A binder to the SCP2 domain-containing protein from bacteria faced a mixed chemical problem at the site considered here. Aliphatic side chains on the target's helices lay among lysines and aspartates, so a partner had to cover nonpolar surface while accommodating the charges around it. All structures and binding outcomes described below were computed, and none was measured.

Target sequence: MTYEEFFSKVKETFMDADVSNITEHLAYQFNITGEAEGIFYVEVKEGKLYVEPYDYHDRDAMFTCSAENLIKIAQGKLDPILAVTLKKLKVDGNIDKALKLKSLIGGKKK

Starting sequence of the 85-residue helical minibinder: SRAQAEADAQMQRGIRISQETLREYLRDNADDIPEEDLRTLEELIREWIEWLQSVGRRTGRFTPEILELLRMARELQRMAARIRQ

This is the structural model for those sequences.
């Protein structure tokens, strides 16, 4: 799977999220390791979601994982807190804002 | 030692969050846990116990939160041992 195929799948999955209840500005950097290696960011700003294949330097948190694990996380098949616990997802930055990634996935608070 | 107290509080919060998620995972997936994941979580639980005990010894005080985190860590350790068998 190429990075472009991976990113298209992830963007499609993330853009299904209902972010209308998120009033906070959230900015997340993702670093993908191994197959489909690359970067992208996810931003929630003024109730809108942005998913772009670029750096976000002033990010709240940065996540590092494999493409496979990120797809599972984005699809709601792997809980991101469990992923961190099992060392399948590395998190750097503001932990309180990083935890809000979970509510973004699946479109509903869990 | 104000900085140390803040660092300890952040670590305790991280442990609590991970424990809540891990308890659900072990309960719901006991028959389907990959060996590598079981090994990873066993090592992590051991590290939690060691760290929590070290805080109590260093500060001379086992707070109610530290005692609860230790209790949960030991419960998770027993759950993992049962799954391994």
């Amino acid at each position: 799977m190429t990075y472009e195929e991976f990113f298209s799948k992830v963007k499609e999955t993330f853009m299904d999220a209902d972010v209308s209840n998120i009033t906070e500005h959230l900015a997340y950097q993702f670093n993908i390791t191994g197959e489909a290696e690359g970067i992208f960011y996810v931003e929630v700003k003024e109730g809108k979601l942005y998913v772009e294949p670029y750096d976000y330097h002033d990010r709240d948190a940065m996540f590092t994982c494999s493409a496979e694990n990120l797809i599972k996380i984005a699809q709601g098949k792997l809980d991101p807190i469990l992923a961190v616990t099992l060392k399948k997802l590395k998190v750097d930055g503001n932990i309180d804002k990083a935890l809000k990634l979970k509510s973004l996935i699946g479109g509903k608070k869990k | 030692s104000r900085a140390q107290a803040e660092a300890d509080a952040q670590m305790q919060r991280g442990i609590r969050i991970s424990q809540e998620t891990l308890r659900e995972y072990l309960r719901d997936n006991a028959d389907d846990i990959p060996e590598e994941d079981l090994r990873t979580l066993e090592e992590l639980i051991r590290e939690w116990i060691e760290w929590l005990q070290s805080v109590g010894r260093r500060t001379g005080r086992f707070t109610p939160e530290i005692l609860e985190l230790l209790r949960m860590a030991r419960e998770l350790q027993r759950m993992a041992a049962r799954i391994r068998q």

On the binder's first helix, Arg13 formed a salt bridge with target Asp96, while Ile17, Ser18, Thr21, Leu22 and Tyr25 together covered target Ile81, Leu82, Thr85, Leu86 and Leu99. On its second helix, Asp37, Thr40, Leu41 and Leu44 met the target segment from Thr85 to Lys88. Each mutant was made from, and compared with, the incumbent, meaning the best design up to that point.

## Mutant 1: position 13

The predicted effect of glutamate in place of Arg13 on binding was negative. The arginine had paired with target Asp96, whereas the mutant could not be placed reliably on the target. Reversing the charge probably turned an attraction into a repulsion, and the starting design remained the incumbent.

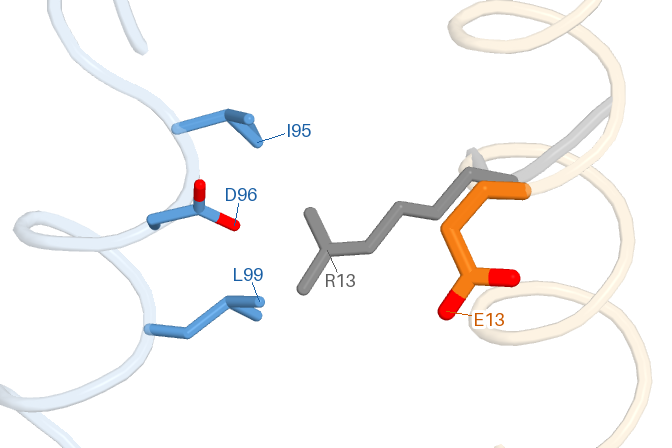
Glutamate (orange) in place of Arg13 (gray), overlaid on the earlier pose, with target Ile95, Asp96 and Leu99 (blue). Dashes in these pictures mark polar contacts in a single prediction; the text goes by what most predictions agree on, which may be fewer bonds.

## Mutant 2: position 22

Arginine in place of Leu22 sharply lowered the predicted affinity and was not retained. The leucine had rested against target Thr85, and no dependable arrangement emerged for the mutant. A long, charged side chain was presumably costly to accommodate where a nonpolar one had served.

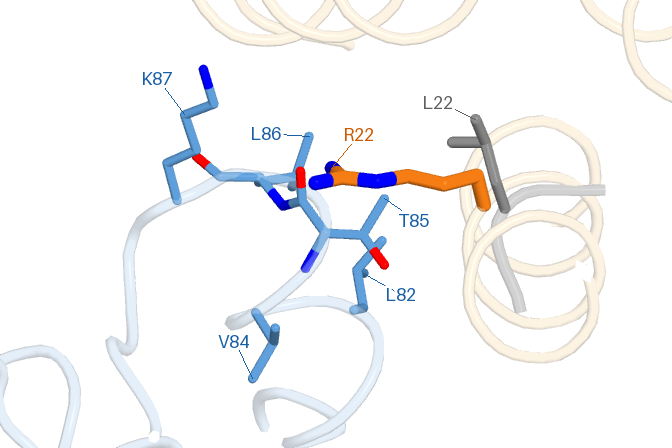
Arginine in place of Leu22, overlaid on the earlier pose, with target Leu82, Thr85 and Leu86.

## Mutant 3: position 37

Taken alone, asparagine in place of Asp37 gave a mutant expected to bind less tightly than the incumbent. The aspartate had touched target Leu86 and formed a salt bridge with target Lys88; the mutant's placement was uncertain. Since asparagine is similar in size but neutral, the lost charge was the likely cause. Asp37 was kept.

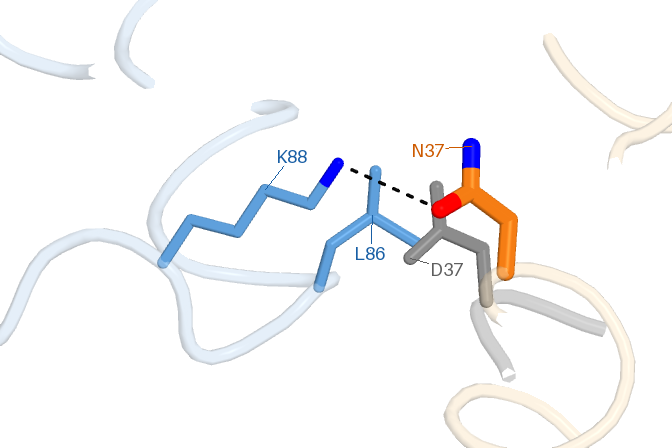
Asparagine in place of Asp37, with target Leu86 and Lys88.

## Mutant 4: position 13

With lysine in place of Arg13, the design was predicted to be a roughly equivalent binder. Lysine preserved the salt bridge to target Asp96, suggesting that a positive charge on a long side chain mattered more than arginine's particular geometry. The incumbent was unchanged.

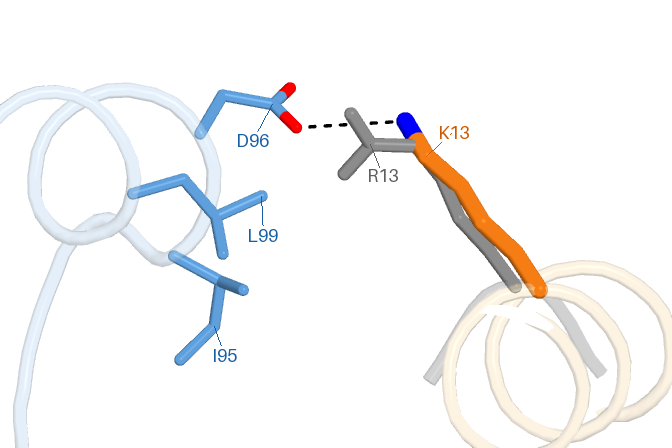
Lysine in place of Arg13, with target Ile95, Asp96 and Leu99.

## Mutant 5: positions 25, 37 and 44

When glutamate in place of Tyr25, histidine in place of Asp37 and phenylalanine in place of Leu44 were modeled together, the complex was greatly destabilized. Tyr25 had covered target Leu82 and Leu86, Asp37 had paired with target Lys88, and Leu44 had met target Thr85. The mutant lacked a well-defined binding mode and was discarded. Charge beside the leucines, a lost salt bridge and added bulk could each have contributed.

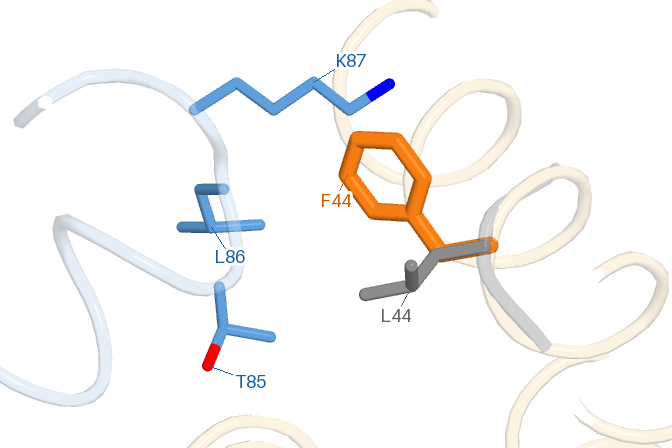
Phenylalanine in place of Leu44, overlaid on the earlier pose, with target Thr85, Leu86 and Lys87.

## Mutant 6: position 5

The computed effect of isoleucine in place of Ala5 on binding was essentially neutral. Neither residue made lasting contact with the target from this early part of the first helix, so the extra nonpolar surface apparently had nothing to cover. Alanine was retained.

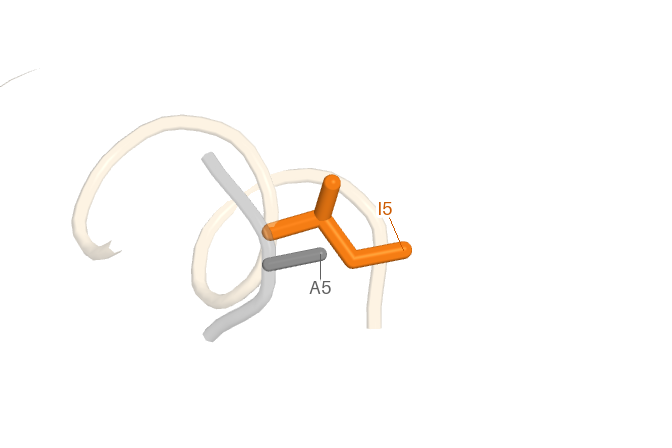
Isoleucine in place of Ala5, with the earlier binder overlaid on the new pose and no target residue near enough to draw.

## Mutant 7: positions 13, 22 and 41

Together, valine in place of Arg13, proline in place of Leu22 and phenylalanine in place of Leu41 greatly lowered the predicted affinity. The original residues had engaged target Asp96, Thr85 and Leu86, respectively, and the mutant's contacts could not be assigned. Valine cannot form a salt bridge, proline tends to disrupt helices, and phenylalanine may have crowded the interface, but these effects were inseparable. None of the mutations was kept.

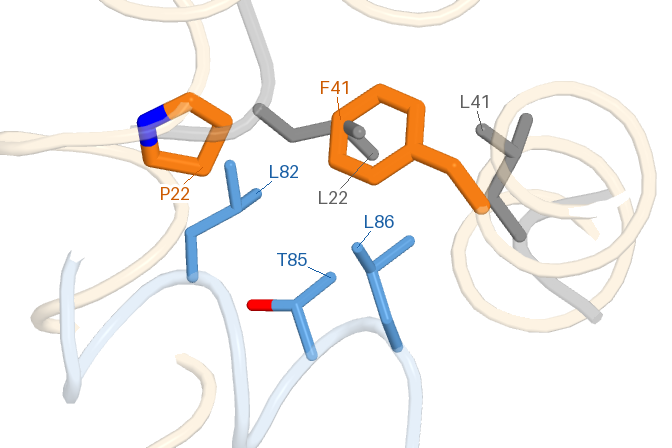
Phenylalanine in place of Leu41 and proline in place of Leu22, with target Leu82, Thr85 and Leu86.

## Mutant 8: position 13

On its own, histidine in place of Arg13 was expected to make binding less tight. The salt bridge to target Asp96 gave way to a glancing contact. Histidine is shorter than arginine or lysine and mostly uncharged at neutral pH, which plausibly explained the difference. Arg13 stayed.

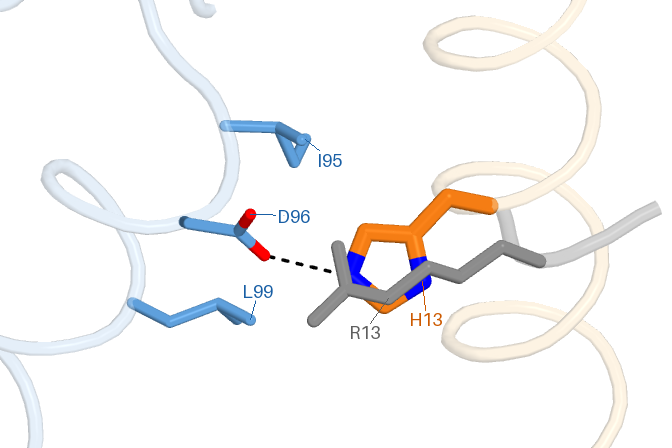
Histidine in place of Arg13, with target Ile95, Asp96 and Leu99.

## Mutant 9: position 17

With alanine in place of Ile17, the design was predicted to be a far superior binder and became the incumbent. Alanine still met target Ile81 and Leu99, while binder Gln10 now lay against target Ile95 and hydrogen-bonded to its backbone. The smaller side chain probably let the first helix settle closer, a benefit that apparently outweighed the new proximity of binder Glu6 to the like charge of target Asp96.

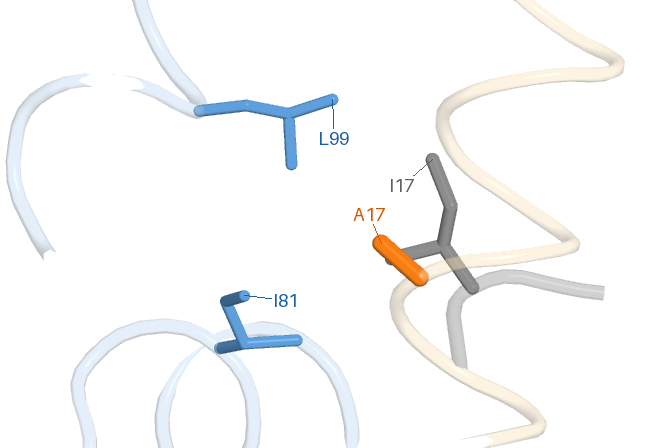
Alanine in place of Ile17, with target Ile81 and Leu99.

## Mutant 10: positions 10, 17 and 37

When glutamate in place of Gln10, glutamate in place of Ala17 and asparagine in place of Asp37 were modeled, the complex was strongly destabilized. No trustworthy geometry emerged, and the incumbent stood. Gln10 had adjoined target Ile95 and Asp96, and Ala17 had faced target Ile81 and Leu99, both seemingly poor settings for a carboxylate. Removing the partner of target Lys88 may have added to the penalty.

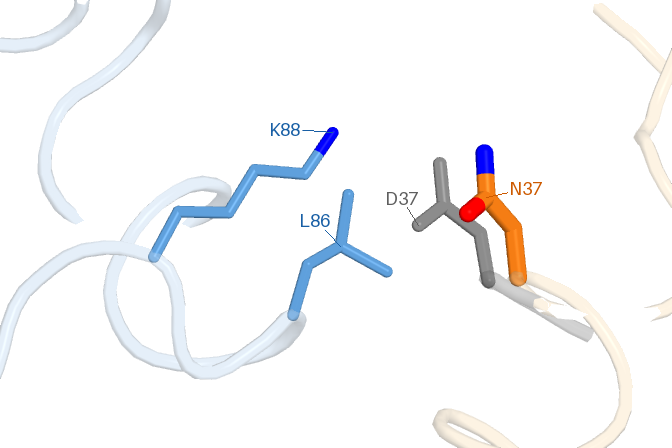
Asparagine in place of Asp37, overlaid on the earlier pose, with target Leu86 and Lys88.

## Mutant 11: position 21

The predicted effect of leucine in place of Thr21 was strongly negative. Threonine had fitted against target Ile81 and Leu82, but the mutant's position on the target was unresolved. Although those neighbors were nonpolar, leucine probably extended too far for the available space, and it was not adopted.

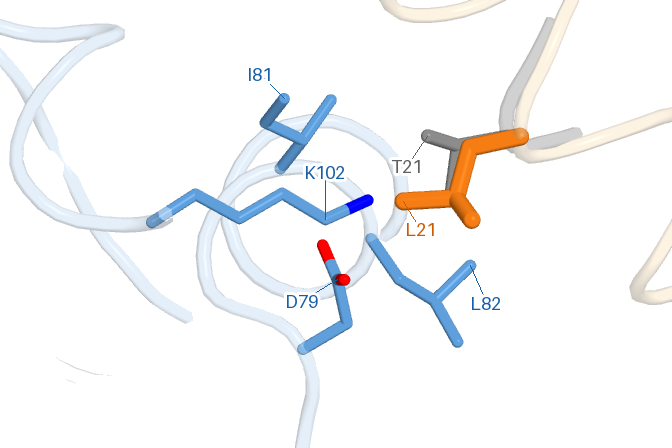
Leucine in place of Thr21, with target Asp79, Ile81, Leu82 and Lys102.

## Mutant 12: position 82

Glutamate in place of the binder's Arg82 left the predicted affinity about unchanged. This third-helix position had no persistent target contact with either charge. Binder Glu6 was no longer close to target Asp96, but that brought no evident benefit, and the incumbent was retained.

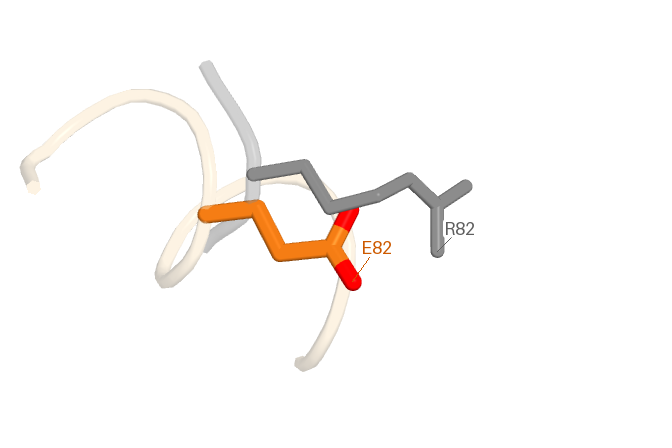
Glutamate in place of binder Arg82, with no target residue near enough to draw.

## Mutant 13: positions 10, 17 and 41

The mutant with aspartate in place of Gln10, tyrosine in place of Ala17 and methionine in place of Leu41 was expected to bind far less tightly and was set aside. Asp10 lost the glutamine's contacts, Tyr17 met target Leu99 but not Ile81, and Met41 still touched target Leu86. Binder Met11 also left target Ile95, and binder Glu47 lost a salt bridge to target Lys87. Such scattered losses suggested a shifted binder, though no single mutation could be blamed.

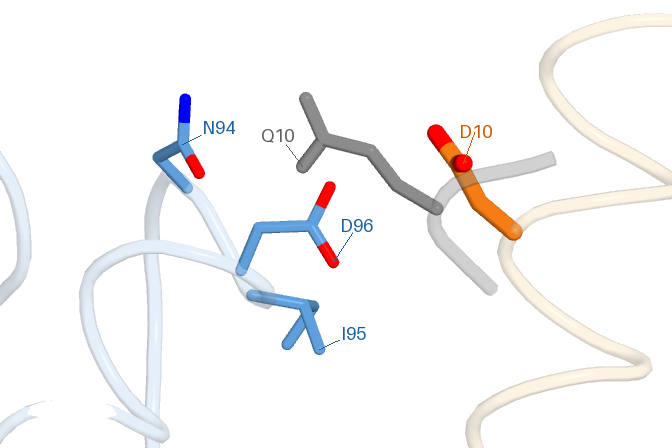
Aspartate in place of Gln10, with target Asn94, Ile95 and Asp96.

## Mutant 14: position 10

With tryptophan in place of Gln10, the design was predicted to be a far inferior binder. The ring still lay against target Ile95 and Asp96, but the backbone hydrogen bond disappeared, as did the contacts of binder Met11 with target Ile95 and binder Ala17 with target Leu99. The bulky indole may have propped the helix away from the surface. Gln10 was kept.

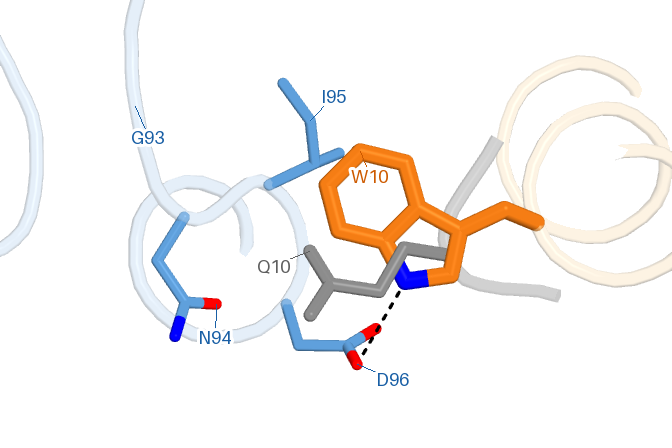
Tryptophan in place of Gln10, with target Gly93, Asn94, Ile95 and Asp96.

## Mutant 15: position 37

When glutamine in place of Asp37 was modeled, the complex was severely destabilized, and the incumbent stood. The aspartate had engaged target Leu86 and Lys88, whereas the mutant could not be positioned with confidence. As with asparagine, a neutral amide appeared unable to replace the carboxylate opposite the lysine.

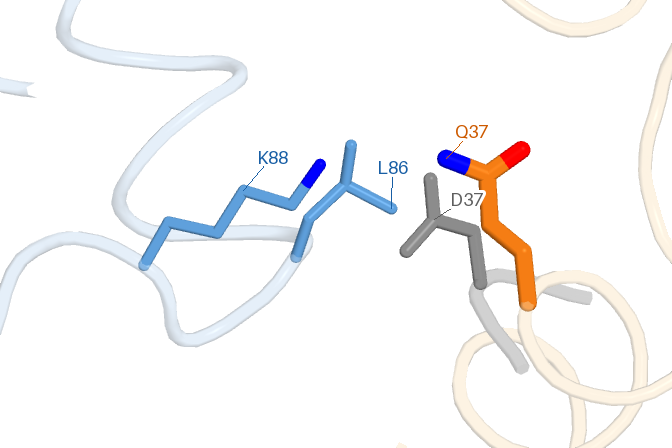
Glutamine in place of Asp37, overlaid on the earlier pose, with target Leu86 and Lys88.

## Mutant 16: positions 7, 21 and 41

The combined effect of arginine in place of Ala7, valine in place of Thr21 and isoleucine in place of Leu41 on predicted binding was positive, and all were carried forward. Position 7 still made no stable contact, Val21 stayed against target Ile81 and Leu82, and Ile41 against target Leu86. Binder Tyr25 regained contact with target Leu86, while binder Ala17 parted from target Leu99 and binder Glu6 from target Asp96. Valine, a nonpolar counterpart of threonine, plausibly suited its neighbors, but its contribution was not isolated.

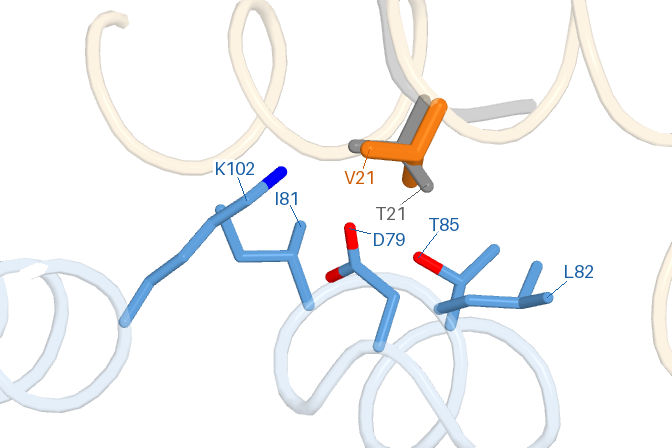
Valine in place of Thr21, with target Asp79, Ile81, Leu82, Thr85 and Lys102.

## Mutant 17: position 44

Alanine in place of Leu44 raised the predicted affinity, giving a new incumbent. Alanine only grazed target Thr85, where leucine had rested, and binder Trp48 now lay against that threonine. Binder Ala17 exchanged target Ile81 for Leu99, binder Ser18 lost its hydrogen bond and packing with target Thr85, and binder Glu6 again approached target Asp96. Removing bulk seemingly allowed a better overall fit despite these local costs.

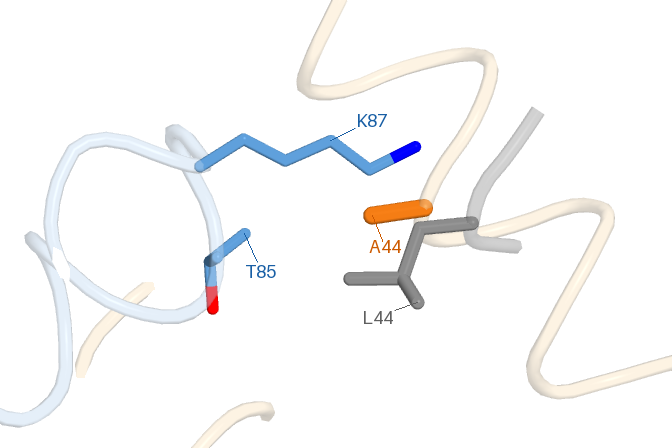
Alanine in place of Leu44, with target Thr85 and Lys87.

## Mutant 18: position 21

Taken alone, serine in place of Val21 gave a mutant expected to bind about as tightly as the incumbent. Serine kept contact with target Ile81, lost target Leu82 and hydrogen-bonded to target Asp79, while binder Ala17 recovered target Ile81. These gains may have offset the reduced nonpolar coverage. Valine was retained.

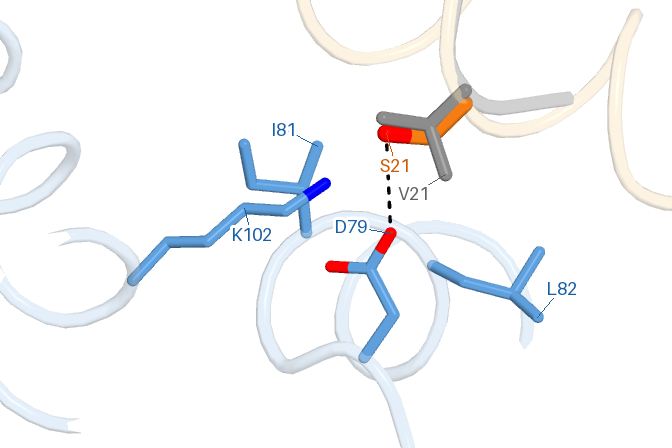
Serine in place of Val21, with target Asp79, Ile81, Leu82 and Lys102.

## Mutant 19: position 37

With glutamate in place of Asp37, the design was predicted to be a comparable binder, and the incumbent stood. Glutamate maintained both the contact with target Leu86 and the salt bridge to target Lys88. Set beside the asparagine and glutamine mutants, this suggested that charge mattered more here than length.

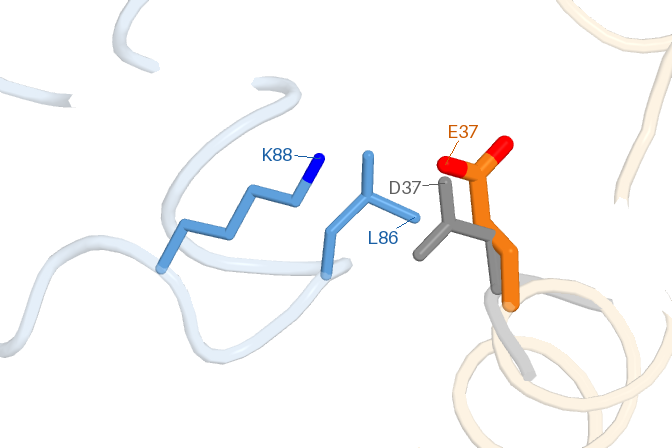
Glutamate in place of Asp37, with target Leu86 and Lys88.

## The preferred design and the demands of the site

Mutant 17 was the best design overall and was predicted to bind far better than the start. It carried arginine in place of Ala7, alanine in place of Ile17, valine in place of Thr21, isoleucine in place of Leu41 and alanine in place of Leu44.

Its sequence was: SRAQAERDAQMQRGIRASQEVLREYLRDNADDIPEEDLRTIEEAIREWIEWLQSVGRRTGRFTPEILELLRMARELQRMAARIRQ

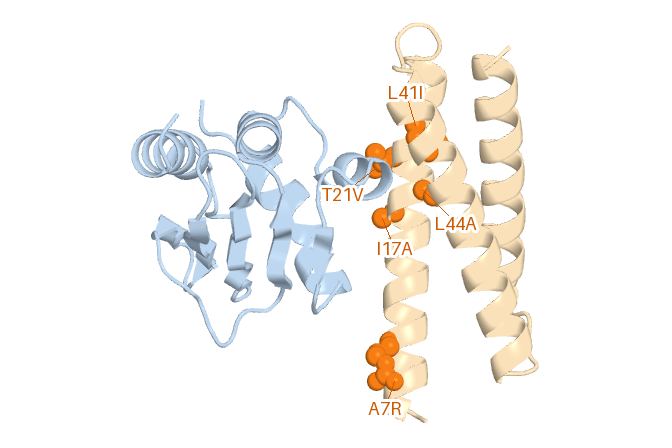
The final complex, with the target in pale blue, the binder in pale orange and side chains that differ from the start as orange spheres.

Against the target's nonpolar surface, the predictions favored compact binder side chains: alanine at 17 near target Leu99, alanine at 44 near target Thr85, and a small residue such as valine or serine at 21 beside target Ile81. Binder Met11, Tyr25, Ile41 and Trp48 covered target Ile95, Leu82, Leu86 and Thr85, respectively, and binder Thr40 met target Leu86 and Lys87, although none of these was varied alone.

Around that surface, the predictions favored glutamine at 10 for the backbone of target Ile95, arginine or lysine at 13 for target Asp96, and aspartate or glutamate at 37 for target Lys88. Binder Glu43 and Glu47 also paired with target Lys87 in the final model. The changes to avoid, on this computed evidence, were loss of the complementary charge at 13 or 37, bulky replacements at 10 or 21, a return to larger side chains at 17 or 44, and arginine in place of Leu22.